# Minibinder mutations against a Steinernema phosphatidylethanolamine-binding protein

The target is the phosphatidylethanolamine-binding protein of the nematode Steinernema carpocapsae, or possibly one domain of it. The site is a stretch of β-sheet with its neighboring loops and a helix, where nonpolar, polar and charged side chains lie close together.

Target sequence: MVAFGKGIEANLGNELTPRQVQNAPQVTWEAKEGALYTLAMIDPDVPSRAYPNLSQGLHWLIVNIPGDDIGKGDVFAEYVGAGPAQGTGLHRFIYLVFRQNGKVSDRSDIRRGFRIDVFAREHGLGTLVAGNFFQAQWHE

Starting sequence of the 64-residue minibinder: MKNAKEVLEKAKKAKNYDEFYNASDFMDLLELLAFDKFSEEEKKEFFKIKKELEKLEEEFKKKQ

Here is the predicted structure of the unmutated complex.
Amino acid sequence: MVAFGKGIEANLGNELTPRQVQNAPQVTWEAKEGALYTLAMIDPDVPSRAYPNLSQGLHWLIVNIPGDDIGKGDVFAEYVGAGPAQGTGLHRFIYLVFRQNGKVSDRSDIRRGFRIDVFAREHGLGTLVAGNFFQAQWHE
Amino acid sequence: MKNAKEVLEKAKKAKNYDEFYNASDFMDLLELLAFDKFSEEEKKEFFKIKKELEKLEEEFKKKQ
Repeated sequence: MVAFGKGIEANLGNELTPRQVQNAPQVTWEAKEGALYTLAMIDPDVPSRAYPNLSQGLHWLIVNIPGDDIGKGDVFAEYVGAGPAQGTGLHRFIYLVFRQNGKVSDRSDIRRGFRIDVFAREHGLGTLVAGNFFQAQWHE
Repeated sequence: MKNAKEVLEKAKKAKNYDEFYNASDFMDLLELLAFDKFSEEEKKEFFKIKKELEKLEEEFKKKQ
């Protein structure tokens, strides 16, 4: 579940406005006590969905989350809300939660060209336990 | 697997091809990230859901 308050939530592709998602949402998943999790928010449609040649935009990355206690995780990338550029159309903003197979301690600085599949593979992340997304476009 | 079933349910409720495609495209991401971790039973269910999505996609194409 990815909730922004007042019944506003991501629901597999619904359109939300940048204002509605300006602040970090509450994210919940079926967490196992004693397990560590990685939470990521990405935009694969950079610069646009029609021309996505600038790898995934990284909007949020927290590792070593104990159970579902996001606040106790290690923040690799601070939350940045959806802010698609004017004229680029709808972008997808995707949330992914992985169960980790061990503690993640090596921080790579690949903010440009970020790929969540590469990150997951390099750090040996385990099962994808949850995923969701919404779409947003520029709004004045 | 829960996410794959949720994708199928959302795709069935899609009002147009763009909404359908957005839901269906999420399955490709799930496959890329999670397929190696599926049990054989989970792989069979995932494939079954993909076939249902293909059938539904053809129905949207007929409406165009």

All structures and binding outcomes here are computed predictions, and none has been measured by experiment. Each design adds mutations to the template, meaning the best binder up to that point, and is compared with it. Mutations are always in the binder. The first template is the starting sequence, which the model cannot place reliably on the target.

## Helix 2 and the segments on either side

Design 1 carries F26Y+A34D and scores below the template. It adds a hydroxyl to a ring in helix 2 and a negative charge to the following loop. Neither binder has a dependable position on the target, so contacts cannot explain the drop.

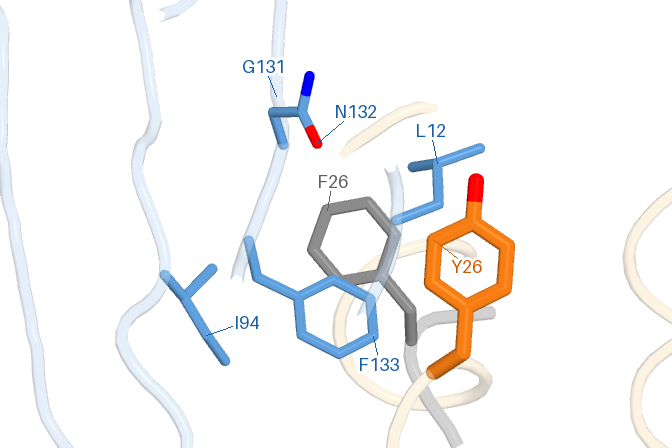
F26Y with target L12, I94 and G131 to F133, colored as in all close-ups: old side chain gray, new one orange, target residues blue. The close-ups each come from a single predicted structure, whose polar contacts are dashed; some don't hold up in repeat predictions, and the text doesn't count them.

Design 2, N3S+L33I, scores level with the template. Both changes are conservative, keeping a small polar residue in the N-terminal loop and an aliphatic one in helix 2. The binding mode remains unresolved.

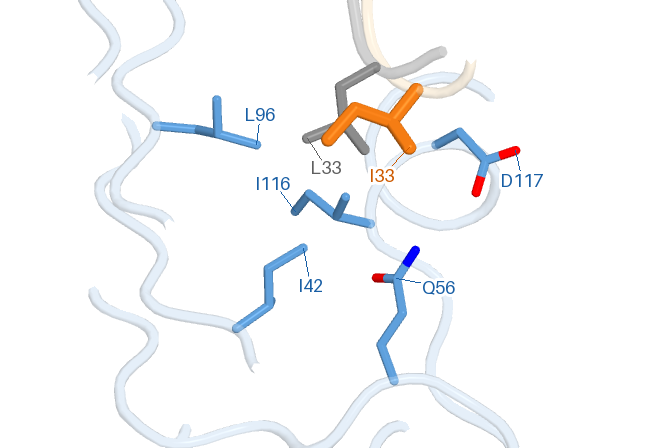
L33I with target I42, Q56, L96, I116 and D117.

With L32E+L33K, design 3 is less likely to bind, by the model. Two adjacent leucines in helix 2 become charged. This removes nonpolar surface that might otherwise be buried, although the placement is too uncertain to confirm that reading.

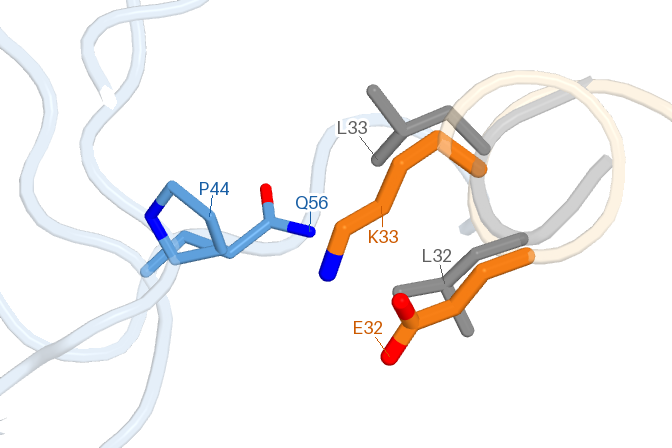
L32E+L33K with target P44 and Q56.

In design 4, F26G+A34V is computed to be unfavorable. Glycine removes the ring and tends to loosen a helix, while valine adds bulk to the loop. No reliable complex emerges to tell these effects apart.

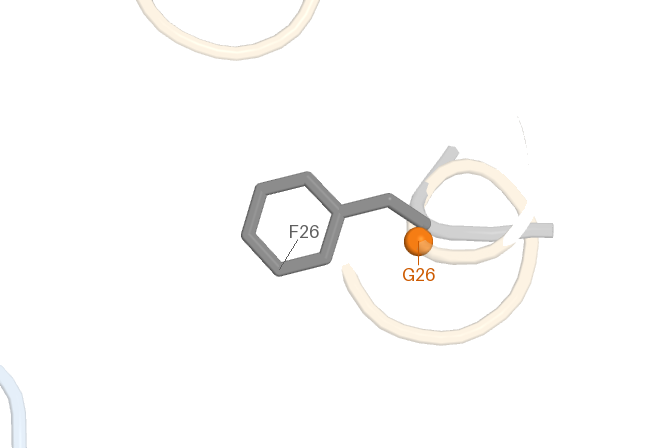
F26G, with no target residue near enough to be drawn.

N3E+L32I, design 5, is inferior by the score. The N-terminal loop gains a charge, and helix 2 gains a β-branched residue, which suits a helix less well than leucine. The binder again finds no settled position, leaving the cause open.

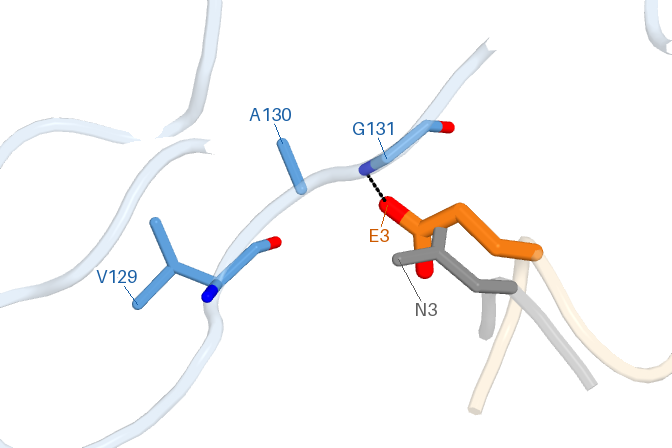
N3E with target V129, A130 and G131.

Design 6 introduces A23Q+F26Q and is predicted to weaken binding. Two nonpolar residues in helix 2 become amides, with no trustworthy contacts before or after. Like designs 1 and 4, it replaces F26 and falls behind, though each has a second mutation that could be responsible.

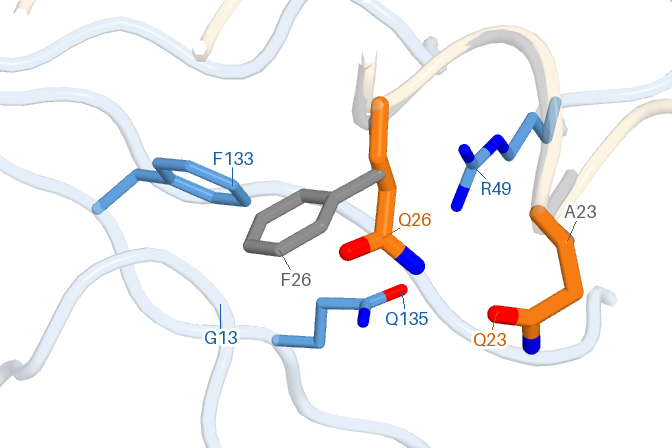
A23Q+F26Q with target G13, R49, F133 and Q135.

Design 7, K10Q+Y21W, scores below the template. It removes a charge from helix 1 and enlarges an aromatic residue in helix 2. The docking is still uncertain and offers no explanation, and the starting sequence remains the template.

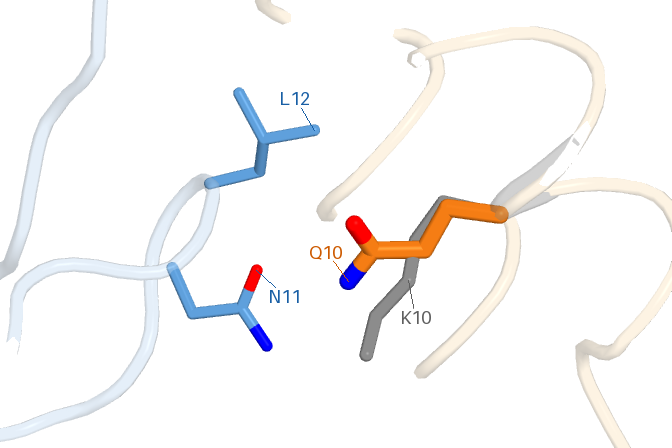
K10Q with target N11 and L12.

With K10L+K37N, design 8 is more likely to bind, by the model, and becomes the template. The binder now takes up a defined position. Its L10, in helix 1, grazes target L12, and its N37, in the loop after helix 2, lightly meets target A120, L125 and G126.

Leucine is a reasonable neighbor for another leucine, and a short amide may fit against a target loop more easily than a long, charged lysine. These contacts are faint, however, and neither mutation can be credited alone.

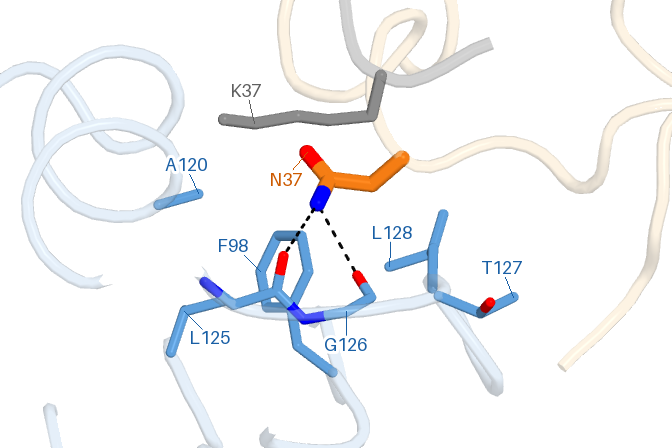
K37N with target F98, A120 and L125 to L128.

## Helix 2 against the sheet and target R49

Design 9 makes Y21D+L33F and scores far below the template. In the template, binder Y21 hydrogen-bonds to target R49, and binder L33 rests against target I94, L96 and I116. The mutant has no reliable placement. Aspartate could in principle pair with arginine, but may be too short to reach from here, and phenylalanine may crowd the leucine's place. Either could account for the loss.

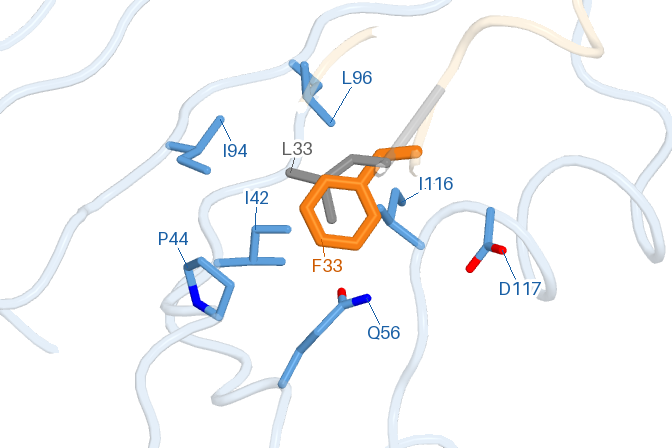
L33F with target I42, P44, Q56, I94, L96, I116 and D117.

L33A alone, design 10, is predicted to weaken binding greatly. Trimming leucine to a methyl group takes away most of the side chain that meets target I94, L96 and I116, and the model no longer docks the binder with confidence. This single change suggests that the aliphatic patch needs a sizable nonpolar partner.

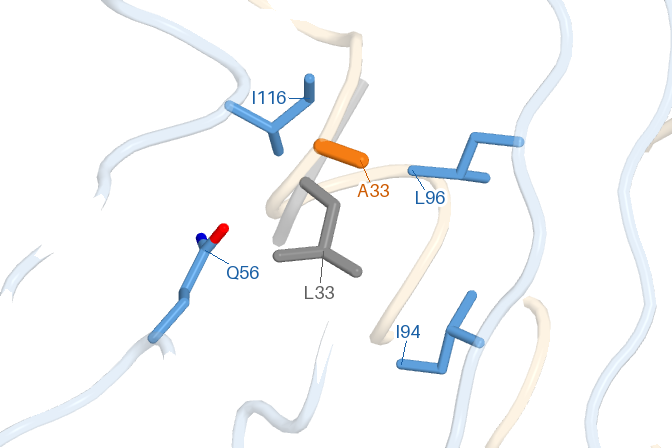
L33A with target Q56, I94, L96 and I116.

In design 11, F26D+L29Q is computed to be strongly unfavorable. Binder F26 lies across target L12, G131, N132 and F133 in the template, with binder L29 beside it against target R92, I94 and F133. Once both are polar, the defined binding mode disappears. Burying a carboxylate in place of the ring would probably be costly, but this pair does not separate the two mutations.

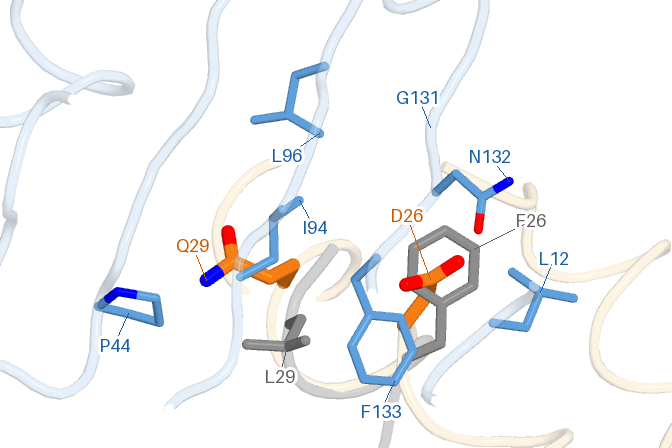
F26D+L29Q with target L12, P44, I94, L96 and G131 to F133.

## The binder's N-terminus and the sheet surface

Design 12, K2F+N3T, is superior by the score and is carried forward as the template. Binder K2 touches only target L12. F2 keeps that contact, extends to target N132, and forms a backbone-to-backbone hydrogen bond with target G131. Binder T3 brushes target V129 and A130, where N3 has no lasting contact, and binder M1 gains contacts with target M1 and V2.

The N-terminus appears to settle along the target strand, perhaps helped by a ring that covers the target's leucine and by threonine's liking for extended backbones. The gain belongs to the pair.

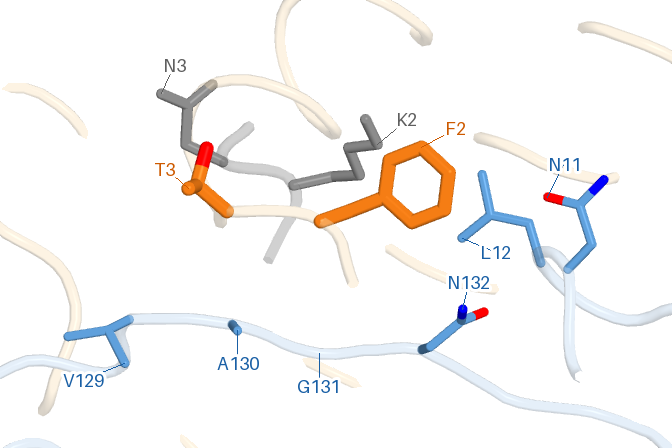
K2F+N3T with target N11, L12 and V129 to N132.

With M1L+L30F, design 13 is less likely to bind, by the model. Binder M1 contacts target M1, V2, A130 and G131. Leucine keeps the last two but trades the target's N-terminus for target V27, W29, V97 and N132. In helix 2, L30 only skims target I94, L96 and L128, whereas F30 presses against target L96, L128, A130 and G131.

The broader contact does not explain the decline. More nonpolar bulk evidently does not guarantee a better fit.

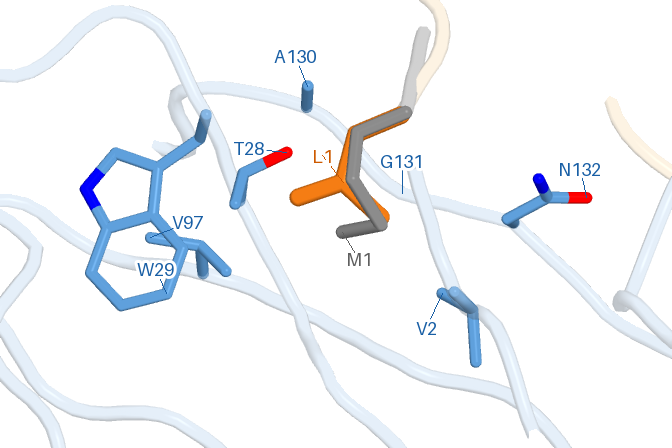
M1L with target V2, T28, W29, V97 and A130 to N132.

Design 14 combines L32E+L33F and leaves the score essentially unchanged, so the template stays. Binder L32 is marginally in touch with target P44 and D117, and E32 just reaches the latter. F33 keeps the leucine's contacts with target Q56, I94 and I116, while exchanging target L96 for I42 and P44. Small gains at binder M1, V7 and L30 accompany the loss of a backbone hydrogen bond between binder N37 and target L128.

Position 32 seems peripheral enough to accept a charge, and position 33 can accommodate a ring. This casts suspicion on Y21D in design 9, although the template and the partner mutation differ.

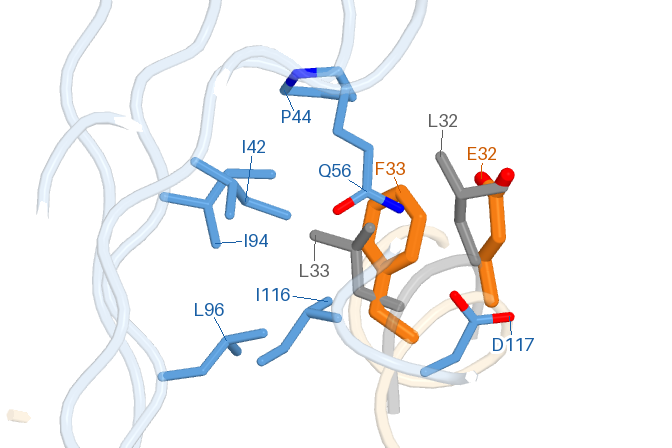
L32E+L33F with target I42, P44, Q56, I94, L96, I116 and D117.

## The surface around target L12, R92 and F133

F26M, design 15, scores far below the template. Binder F26 spans target L12, I94, G131, N132 and F133, but methionine holds only I94 and F133, and the whole binder shifts. Binder M1 leaves target M1, V2 and G131 for L128, while binder F2 and N22 pick up contacts with target G131 and R49, respectively.

Since methionine is also nonpolar, hydrophobicity alone seems insufficient. The broad, rigid phenyl ring probably bridges the target's loop and sheet in a way that a flexible chain cannot.

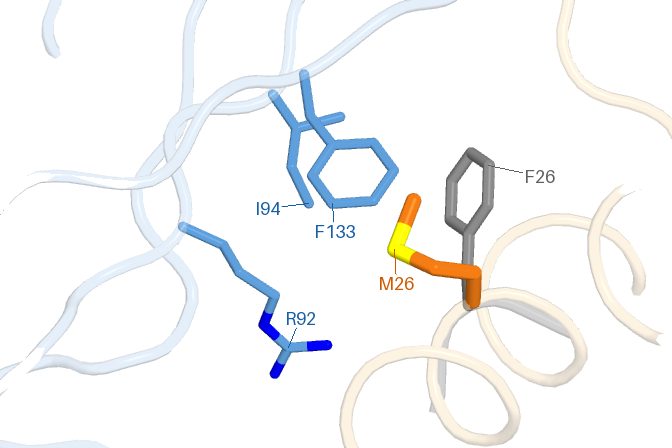
F26M with target R92, I94 and F133.

Design 16, F26Q+A34G, is predicted to weaken binding sharply. It gives up the same ring, along with the methyl group that binder A34 sets against target F98 and L128, and the model cannot settle on a complex. Loss of the ring is a plausible cause given design 15, though a more flexible loop at glycine may contribute.

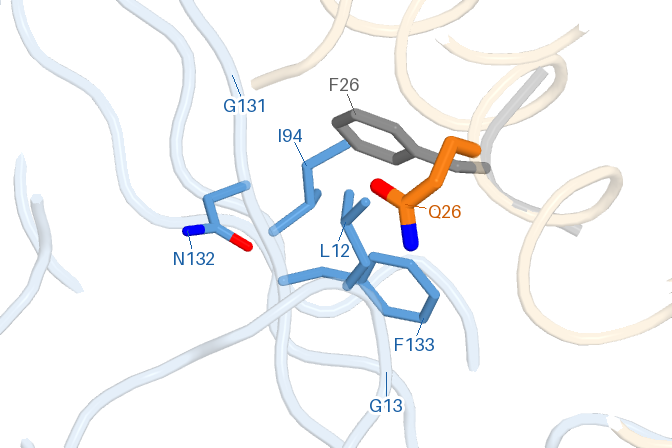
F26Q with target L12, G13, I94 and G131 to F133.

With F2K+D25T, design 17 is much less likely to bind, by the model. Restoring lysine removes the ring that meets target L12 and N132, and threonine cannot make the salt bridges that binder D25 forms with target R49 and R92. No dependable placement survives. Because design 8 docks with K2, losing the carboxylate between the arginines may be the more damaging change, but it is not tested alone.

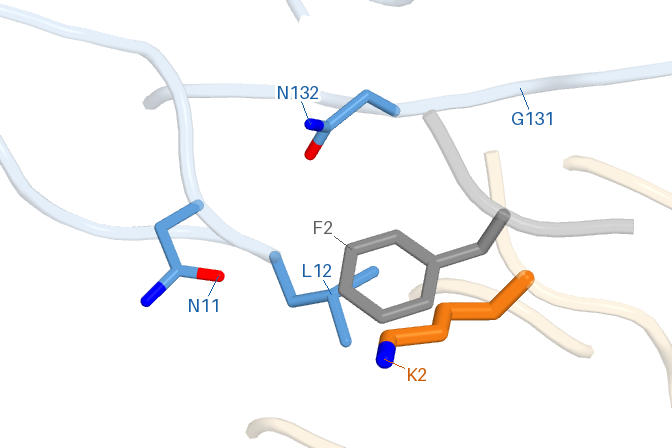
F2K with target N11, L12, G131 and N132.

Design 18 makes L29Q by itself and scores far above the template, which it replaces. Binder L29 contacts target R92, I94 and F133, and glutamine retains R92 and I94. Its methylene groups may satisfy the isoleucine while its amide makes a more comfortable neighbor for the arginine. No new hydrogen bond is seen, however, and the contacts do not account for so large a gain. The result also points to F26D as the likelier problem in design 11.

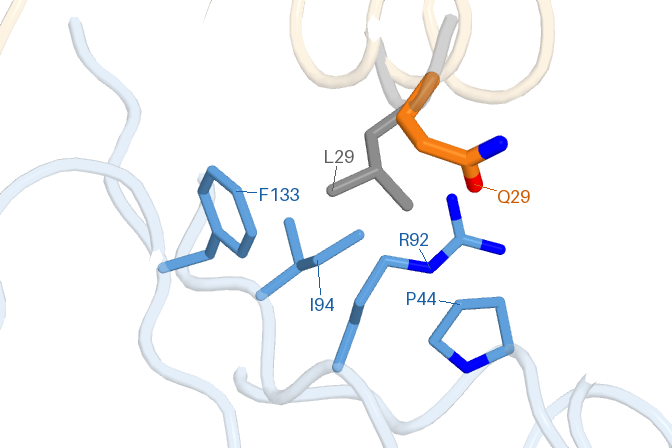
L29Q with target P44, R92, I94 and F133.

Design 19, N16T+Q29L, scores about the same as the template and is not adopted. Binder position 16, in a loop, makes no persistent target contact with either side chain. The restored L29 regains target F133. Binder V7, D25 and L30 add contacts, while binder M1, F26 and N37 lose some.

Reversing L29Q might be expected to undo its large gain, yet it does not here. Either N16T compensates indirectly or the computed advantage of glutamine is less robust than design 18 suggests.

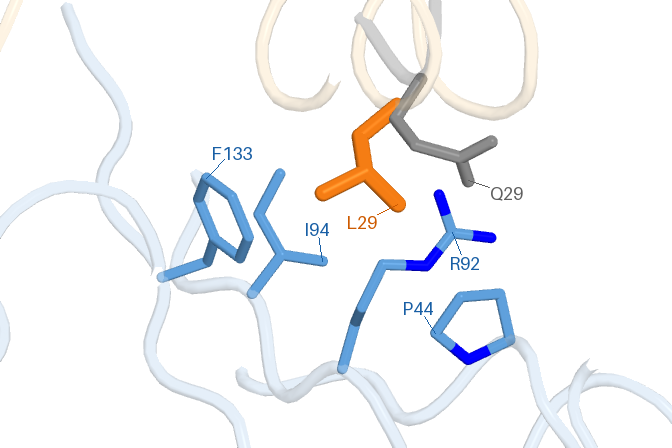
Q29L with target P44, R92, I94 and F133.

## The whole interface

The best binder overall is design 18, which carries K2F+N3T+K10L+L29Q+K37N. It scores far above the starting sequence, and its interface is modeled with confidence.

Its sequence: MFTAKEVLELAKKAKNYDEFYNASDFMDQLELLAFDNFSEEEKKEFFKIKKELEKLEEEFKKKQ

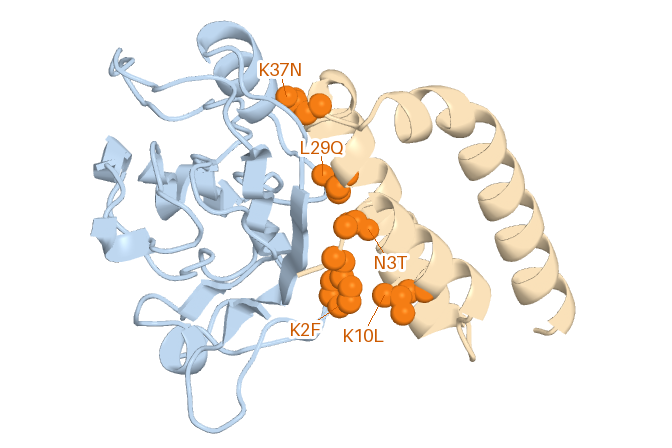
The complete complex, with the target pale blue, the binder pale orange and side chains that differ from the start as orange spheres.

The predictions favor a binder that lays two large nonpolar side chains from helix 2 on the target's sheet. Position 26 wants phenylalanine, covering target L12, I94 and G131 to F133. Position 33 wants leucine or comparable bulk against target I42, I94, L96 and I116. Between them, glutamine at 29 is favored beside target R92, with some doubt about its margin over leucine.

Polar contacts border this core. Binder D25 pairs with target R49 and R92, binder Y21 hydrogen-bonds to target R49, and binder N22, never varied, hydrogen-bonds to the backbone of target L12. The models support keeping a carboxylate at 25 and tyrosine at 21, though the evidence comes from paired mutations.

At one end, binder M1 and F2 supply nonpolar contact along the target strand, with F2 bonded through its backbone to target G131. At the other, binder A34 and F38 meet target F98 and L128, respectively, and the small, polar N37 hydrogen-bonds to the backbone of target L125, G126 and L128.

The predictions argue against replacing F26, even with methionine, against shrinking position 33, and against stripping away the partners of the target's arginines. They also give no support to adding nonpolar bulk merely to enlarge the contact surface.